Q: The target is an FMN-binding negative transcriptional regulator from Sphingomonadaceae: MPKQFQETREDVLLRAIADIKLAALVVSNENIEAAHVPMVATQNANGDLVLQSHVARPNPIWRMAGEGCQALAIFQGPQAYIHPGWFPAKREHGKAVPTWNYIAVHVHGRLSSTDDPDWLRRHLDHLTEQNEVGRPAPWAVSDAPPSFIETLLGAIVGLELLPERIEGAWKMLQHHPDANRLGVIDGLSHSNSSQDRIVAEVMSGLERSRQR

The starting design is a 67-residue minibinder: MDEWTEYAVKKIGEEFGLTFEEMIEVYEEMSEVIRTRARKKGKSEEEAEEQIRELLTAFLTMPDFIF

The two are predicted to dock like this:
């Protein structure tokens, strides 16, 4: 990936992981398997950064993890197709081609599994807290009957990804002239697609940061 | 295994793309986890079997336990 699109600041990468929440978790051995799982970044008992999740026990991905395997968690952020007509260059000399703008974080690391009930209970509390923060009536694991939660703990397997490499892709026309970026923001802002409008807001925020 | 349990295991397996034989293995694993934990807490074998039925019912009505 070109250096101009790389995001390397750990606080920015971790914030994106926390904002995106749901990862495509890919595991490869003799086969390739993927699951979409919510993840929460926390520290293990050694103080190491880990990403934690869980799957239903019938899901085969935890068996592939075993005592440890290489895995990739993909946190896909906002994305949009960039229409060449939004570039002033298209009208001026026609040297404009389509592209895609997107944010993504890739976490490469070692995935392991656990069915330790104390680990699972702490994990579910952390994950739930992350996803309930800011809600007017946040749900907590303690809101459900304790015996029901105990039953469900037998039905899930915990997953822990120990990161070895975290790569951020912020592909937002950073290398284009101001006129091109502003033209694209305008085009995306007036799109019927809510996804396009989200990318416009991301680009607008980056423009404000450039004005410093 | 009783008829209801056999039906539940088959239906859950279909939901996850598992053969009946594959899902039987999963069912036995989940059952043993529940029974082992129940014994450690001093619960009866009947209480453990009720938890297993509750778990299968949960899968039938809420097939994915992603919190």
């Amino acid at each position: 990936m070109p250096k101009q699109f790389q995001e390397t600041r750990e606080d920015v990468l971790l914030r994106a992981i926390a904002d995106i929440k749901l990862a495509a978790l890919v595991v490869s051995n003799e086969n390739i398997e993927a699951a979409h799982v919510p993840m929460v970044a926390t520290q293990n008992a050694n103080g190491d950064l880990v990403l934690q999740s869980h799957v239903a026990r019938p899901n085969p991905i935890w068996r592939m993890a075993g005592e440890g395997c290489q895995a990739l968690a993909i946190f896909q952020g906002p994305q949009a197709y960039i229409h060449p007509g939004w570039f002033p260059a298209k009208r001026e000399h026609g040297k404009a081609v389509p592209t895609w703008n997107y944010i993504a974080v890739h976490v490469h690391g070692r995935l392991s599994s656990t069915d330790d009930p104390d680990w699972l209970r702490r994990h579910l509390d952390h994950l739930t807290e992350q996803n309930e923060v800011g809600r007017p009536a946040p749900w907590a694991v303690s809101d459900a009957p304790p015996s029901f939660i105990e039953t469900l703990l037998g039905a899930i397997v915990g997953l822990e990804l120990l990161p070895e490499r975290i790569e951020g892709a912020w592909k937002m026309l950073q290398h284009h002239p101001d006129a091109n970026r502003l033209g694209v923001i305008d085009g995306l802002s007036h799109s019927n697609s809510s996804q396009d409008r989200i990318v416009a807001e991301v680009m607008s925020g980056l423009e404000r940061s450039r004005q410093r | 295994m009783d008829e209801w349990t056999e039906y539940a295991v088959k239906k859950i397996g279909e939901e996850f793309g598992l053969t009946f034989e594959e899902m039987i293995e999963v069912y036995e694993e989940m059952s043993e986890v529940i029974r082992t934990r129940a014994r450690k807490k001093g619960k009866s074998e009947e209480e453990a079997e009720e938890q297993i039925r509750e778990l299968l019912t949960a899968f039938l009505t809420m097939p994915d336990f992603i919190f």

Where do they meet?

A: The binder's helices cover the target's Ala56, Arg57 and Pro58 and a helical stretch from Phe148 to Ala155, with salt bridges to target Arg63 and Glu150. Its tail lies against the target strand carrying His54. All structures and binding effects here are computed estimates that only experiments could confirm.

Q: What does Met30Gln do in the binder's second helix?

A: It is predicted to be strongly deleterious. Met30 rests against target Arg57 and Ala155, and the variant cannot be placed reliably. A polar amide probably suits this spot poorly.

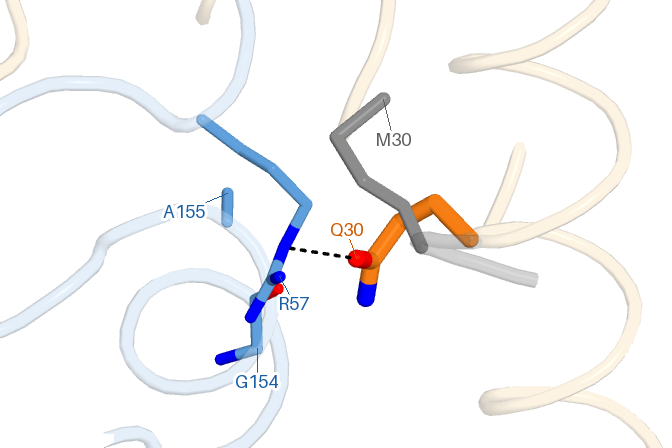
Met30Gln near target Arg57, Gly154 and Ala155, with the old side chain gray, the new one orange and target residues blue. Each close-up shows one of several predicted models, with close polar atoms joined by dashes; the discussion ignores those that don't recur across predictions.

Q: And Phe16Tyr+Arg37Ile+Ala38Asn?

A: This variant comes out ahead in the prediction and becomes the working design. Tyr16 keeps the contacts with target Ala56 and Pro58. Ile37 gives up arginine's hydrogen bond to the target's Asp115 backbone, but still meets Pro117 and adds Glu150. Binder Val33 and Ile34 now reach target Gly154, while position 38 has no steady contact either way. The second helix may fit more closely, though no single mutation can be credited.

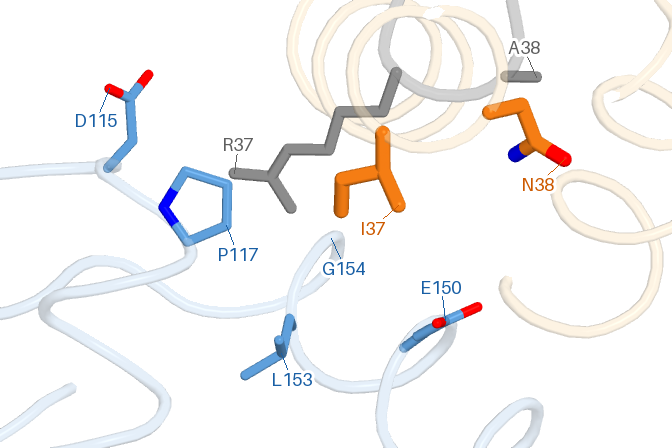
Arg37Ile+Ala38Asn with target Asp115, Pro117, Glu150 and Gly154.

Q: How about Glu54Lys+Phe67Tyr?

A: It is predicted to bind worse. Binder position 54 only grazes target Thr151 with either charge. In the tail, Tyr67 keeps target His54 but loses Leu124, perhaps because its hydroxyl is awkward beside leucine.

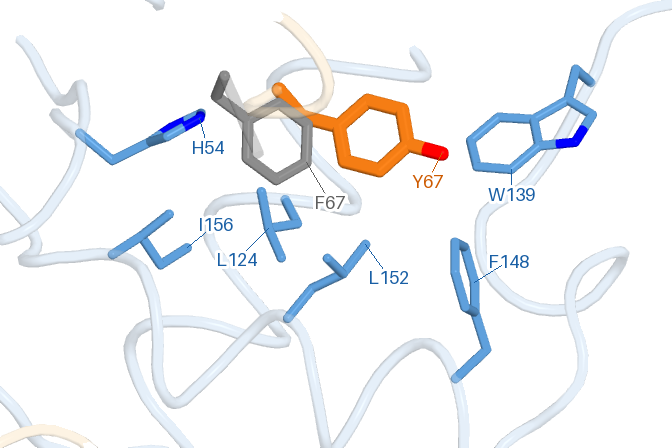
Phe67Tyr with target His54, Leu124 and Trp139.

Q: What happens with Glu29Ala+Val33Arg?

A: The variant falls far behind in the prediction. Glu29 forms salt bridges with target Arg57 and Arg63, and Val33 touches target Gly154. No dependable arrangement emerges afterward, plausibly because an acid is removed and a positive charge added near those arginines.

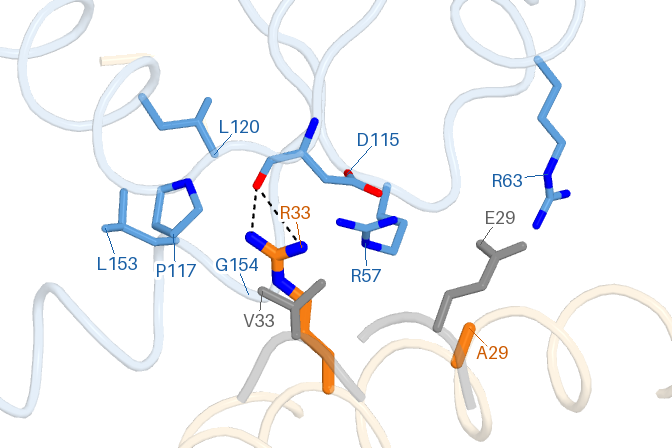
Glu29Ala+Val33Arg with target Arg57, Arg63 and Gly154.

Q: And Phe59Lys, in the third helix?

A: Predicted binding is much worse. The ring lies against target Pro58 and Ala155, and with lysine the binder's placement is uncertain. A charged group is probably a poor cover for this nonpolar patch.

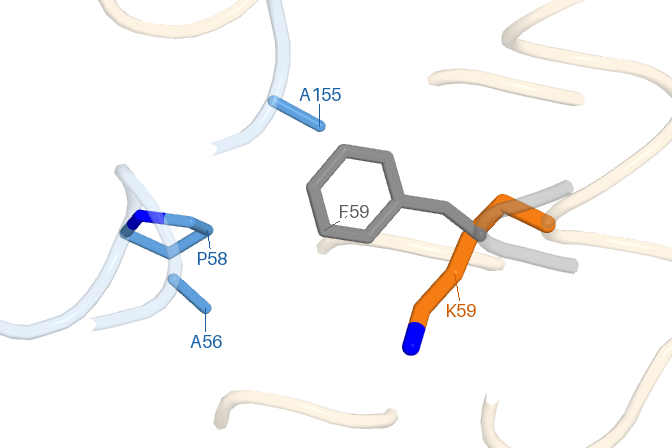
Phe59Lys with target Ala56, Pro58 and Ala155.

Q: What about Lys41His?

A: It is predicted to be roughly neutral and is not kept. A hydrogen bond replaces the salt bridge to target Glu150, while binder Lys40 gains a bridge to target Asp118. These and other shifts may offset one another.

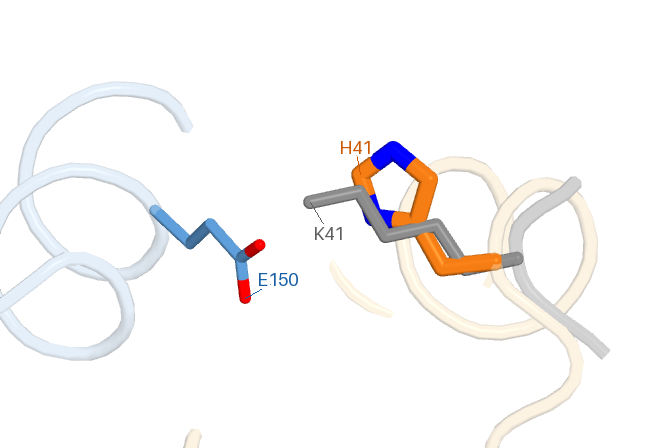
Lys41His beside target Glu150.

Q: How does Val33Lys+Ile34Glu+Leu55Trp fare?

A: It comes out far behind in the prediction. The original side chains all touch target Gly154, with Ile34 and Leu55 also meeting Thr151, and the variant has no trustworthy fit. Glycine lets a partner helix come close, which may leave little room for charges or a bulky ring.

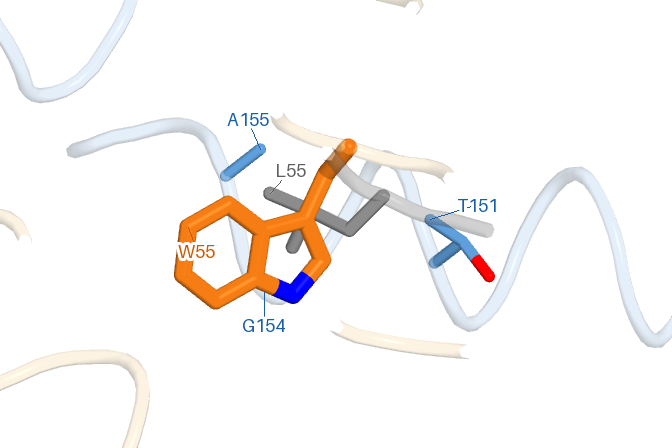
Leu55Trp with target Thr151, Gly154 and Ala155.

Q: And Glu29Lys+Ile34Val+Phe65Val?

A: Together they are predicted to be highly deleterious. Ile34 contacts target Thr151 and Gly154, and Phe65 skims target Leu152, but the new contacts cannot be established. Reversing Glu29's charge beside the target arginines is a likely contributor.

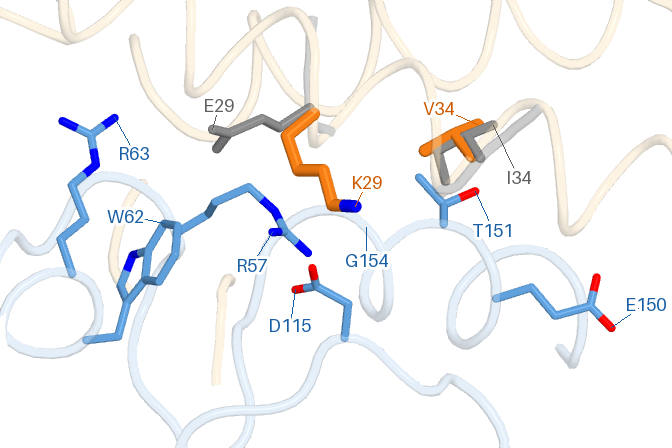
Glu29Lys+Ile34Val with target Arg57, Arg63, Thr151 and Gly154.

Q: What does Leu18Ile+Glu29Asp+Ile66Val give?

A: Worse predicted binding. Position 18 still meets target Pro58, and position 66 trades a glancing contact with target Ala56 for contact with Pro38. Asp29 keeps the salt bridge to target Arg63 but loses the one to Arg57, suggesting that glutamate's extra reach matters.

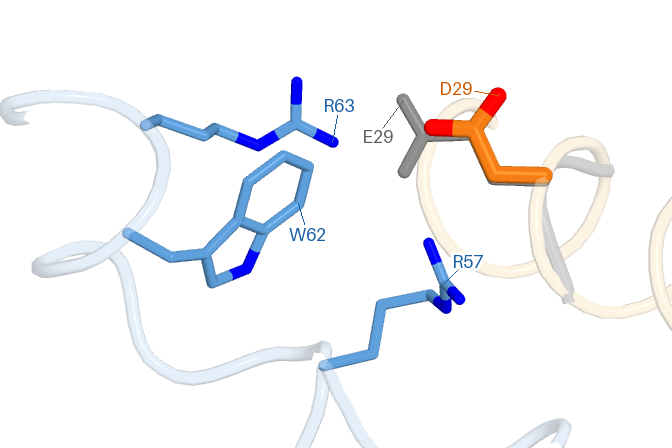
Glu29Asp with target Arg57, Trp62 and Arg63.

Q: And Tyr16Phe+Val26Ile+Lys41Met?

A: The prediction puts it far behind. No reliable complex is available to explain why. Isoleucine might crowd target Arg57 and Pro58, where Val26 sits, and methionine cannot keep the salt bridge to target Glu150. Position 16 simply returns to its starting residue.

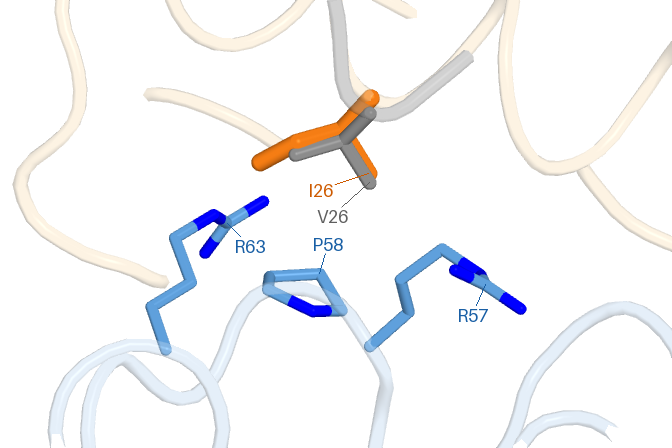
Val26Ile with target Arg57, Pro58 and Arg63.

Q: What about Glu29Pro+Lys41Leu?

A: It is predicted to bind much worse. Both mutations remove salt-bridging side chains, and the binder's position becomes unclear. Proline, lacking a backbone amide hydrogen, may also disrupt the second helix.

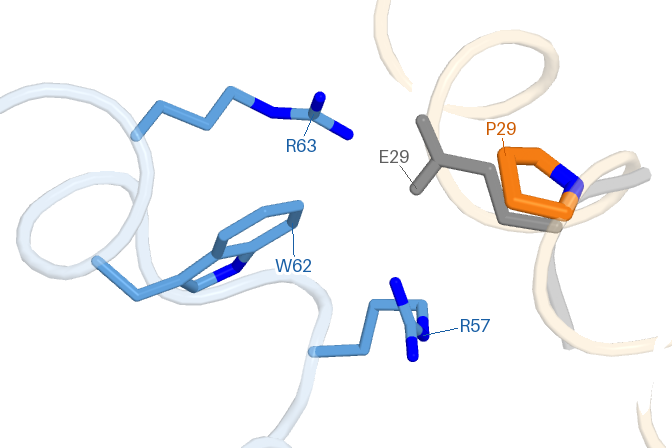
Glu29Pro overlaid on the earlier design's pose, with target Arg57 and Arg63.

Q: And Lys43Arg, in the loop after that helix?

A: This is predicted to be strongly beneficial and joins the working design. Lysine only brushes target Glu150, whereas arginine forms a salt bridge, probably helped by its longer reach and broad charged tip. Elsewhere, binder Ile66 gains target Ile156, while Gln51 and Phe67 lose some close contact with target Thr151 and His54, respectively.

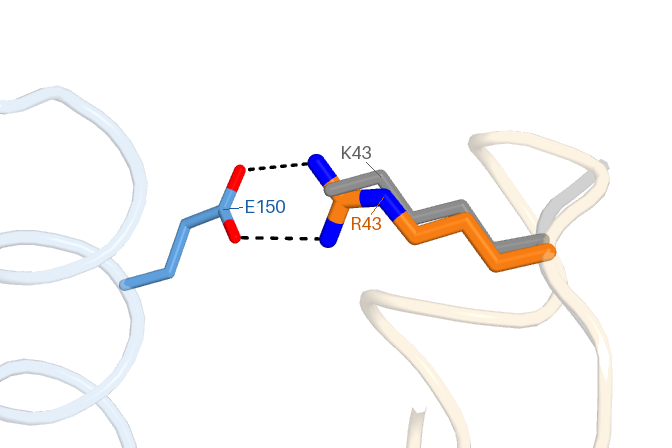
Lys43Arg beside target Glu150.

Q: How does Val26Thr+Leu55Met compare?

A: It is predicted to bind better, so both mutations carry forward. Threonine, similar to valine in shape, stays against target Arg57 and Pro58 and adds a hydrogen bond to Arg63. Met55 retains target Thr151 and Ala155 but loses Gly154, and binder Met30 picks up Ala155. The hydrogen bond may help, but neither mutation is tested alone.

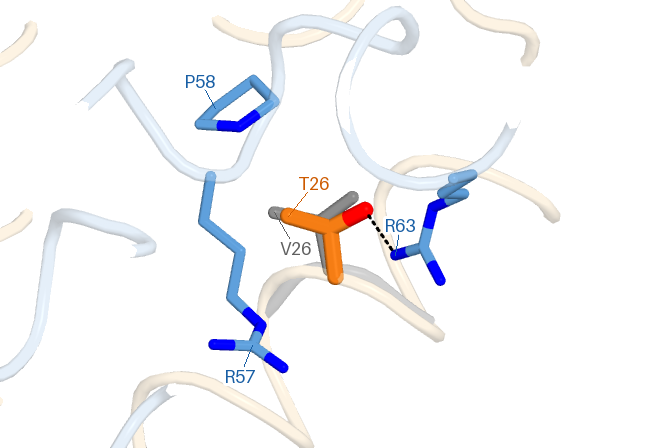
Val26Thr with target Arg57, Pro58 and Arg63.

Q: What does Met30Gln do in this working design?

A: It again comes out far behind in the prediction. Glutamine keeps target Arg57 and Gly154 but loses Ala155, and binder Ile34 and Ile66 also shed contacts. Both results suggest that this position needs methionine's nonpolar character.

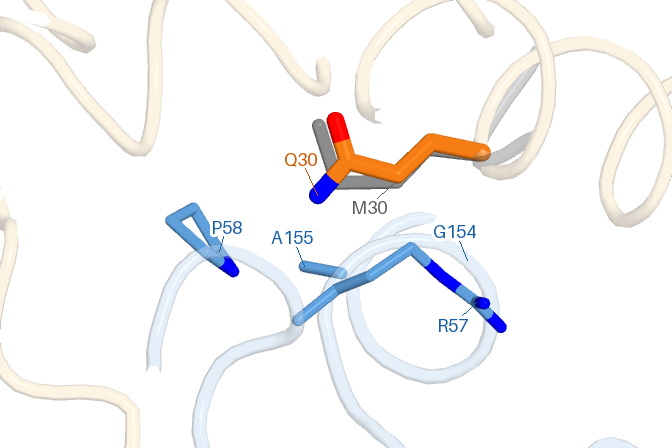
Met30Gln with target Arg57, Pro58, Gly154 and Ala155.

Q: And Glu3Lys+Ile66Gly+Phe67Asn?

A: Predicted binding is far worse. Position 3 has no steady target contact before or after. Gly66 loses target Leu152 and Ile156 and scarcely reaches Ala56. Asn67 exchanges target His54, Leu124 and Leu152 for hydrogen bonds to the backbone of His36 and Ala56, which apparently cannot replace the hydrophobic contacts.

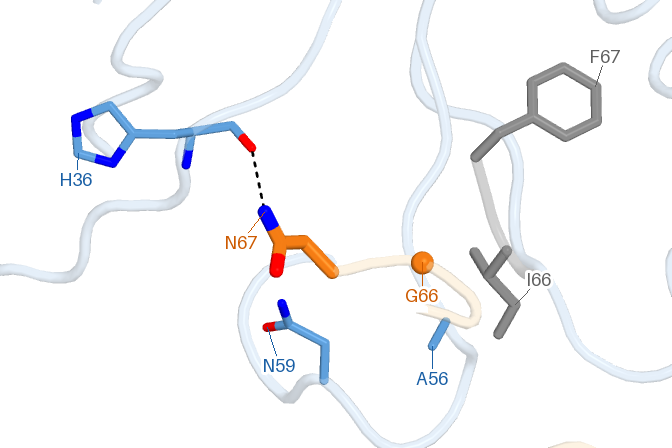
Ile66Gly+Phe67Asn with target His36, Ala56 and Asn59, the old binder overlaid on the new pose.

Q: What about Gln51Ser+Phe67Asn?

A: The pair is predicted to be strongly deleterious. Gln51 hydrogen-bonds to target Glu150, Thr151 and the Ser147 backbone, while the shorter serine hardly reaches Thr151. Asn67 loses phenylalanine's contacts and just grazes target Ala56. Either loss could matter.

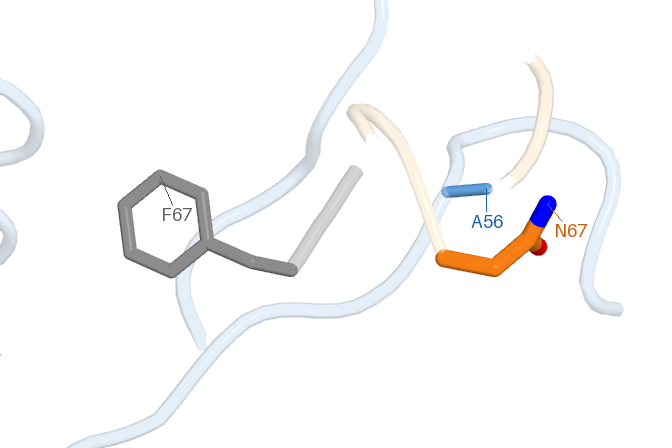
Phe67Asn with target Ala56, the old binder overlaid on the new pose.

Q: And Met30Gln+Val33Arg?

A: It lands far behind in the prediction. Gln30 keeps only target Arg57, and Arg33 leaves target Gly154 and sits near Arg57, where repulsion is likely. Binder Leu18 and Thr26 also lose target Pro58. Since Met30Gln alone is costly, arginine's share is uncertain.

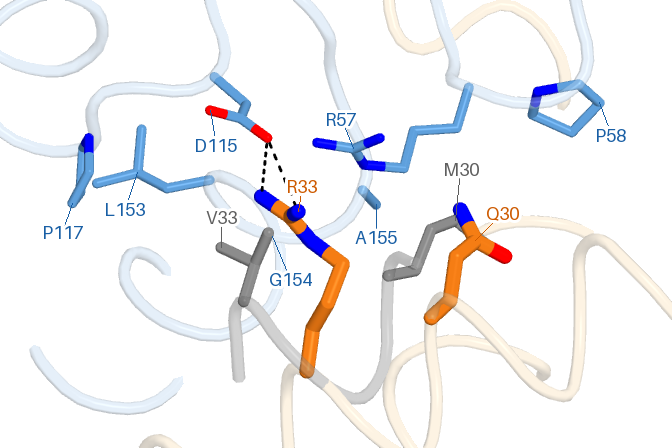
Met30Gln+Val33Arg with target Arg57, Pro58, Gly154 and Ala155.

Q: Which design is best overall?

A: The one carrying Phe16Tyr+Val26Thr+Arg37Ile+Ala38Asn+Lys43Arg+Leu55Met, which has a confidently modelled interface and is predicted to bind far better than the start: MDEWTEYAVKKIGEEYGLTFEEMIETYEEMSEVIRTINRKKGRSEEEAEEQIREMLTAFLTMPDFIF

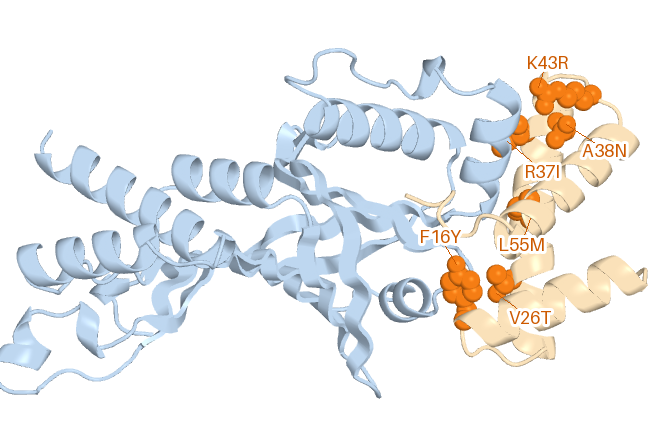
The final complex, with the target pale blue, the binder pale orange and side chains that differ from the start as orange spheres.

Q: What does this target want from a binder?

A: The predictions favor a nonpolar center with complementary charges at its edges. Single mutations give the clearest support: Met30 and Phe59 over the surface around target Pro58 and Ala155, and Arg43 opposite target Glu150. Lysine and histidine serve about equally at binder position 41.

Combined mutations suggest the rest. They favor glutamate at 29 for target Arg57 and Arg63, compact Thr26 nearby, and Gln51 for hydrogen bonds around target Thr151. They also favor nonpolar, nonaromatic side chains at binder positions 33, 34, 37 and 55, and a hydrophobic tail, with Ile66 and Phe67 covering target Leu124, Leu152 and Ile156.

The predictions argue against polar or charged residues in the center, positive charge near the target arginines, proline in the second helix, and small or polar replacements at the end of the tail.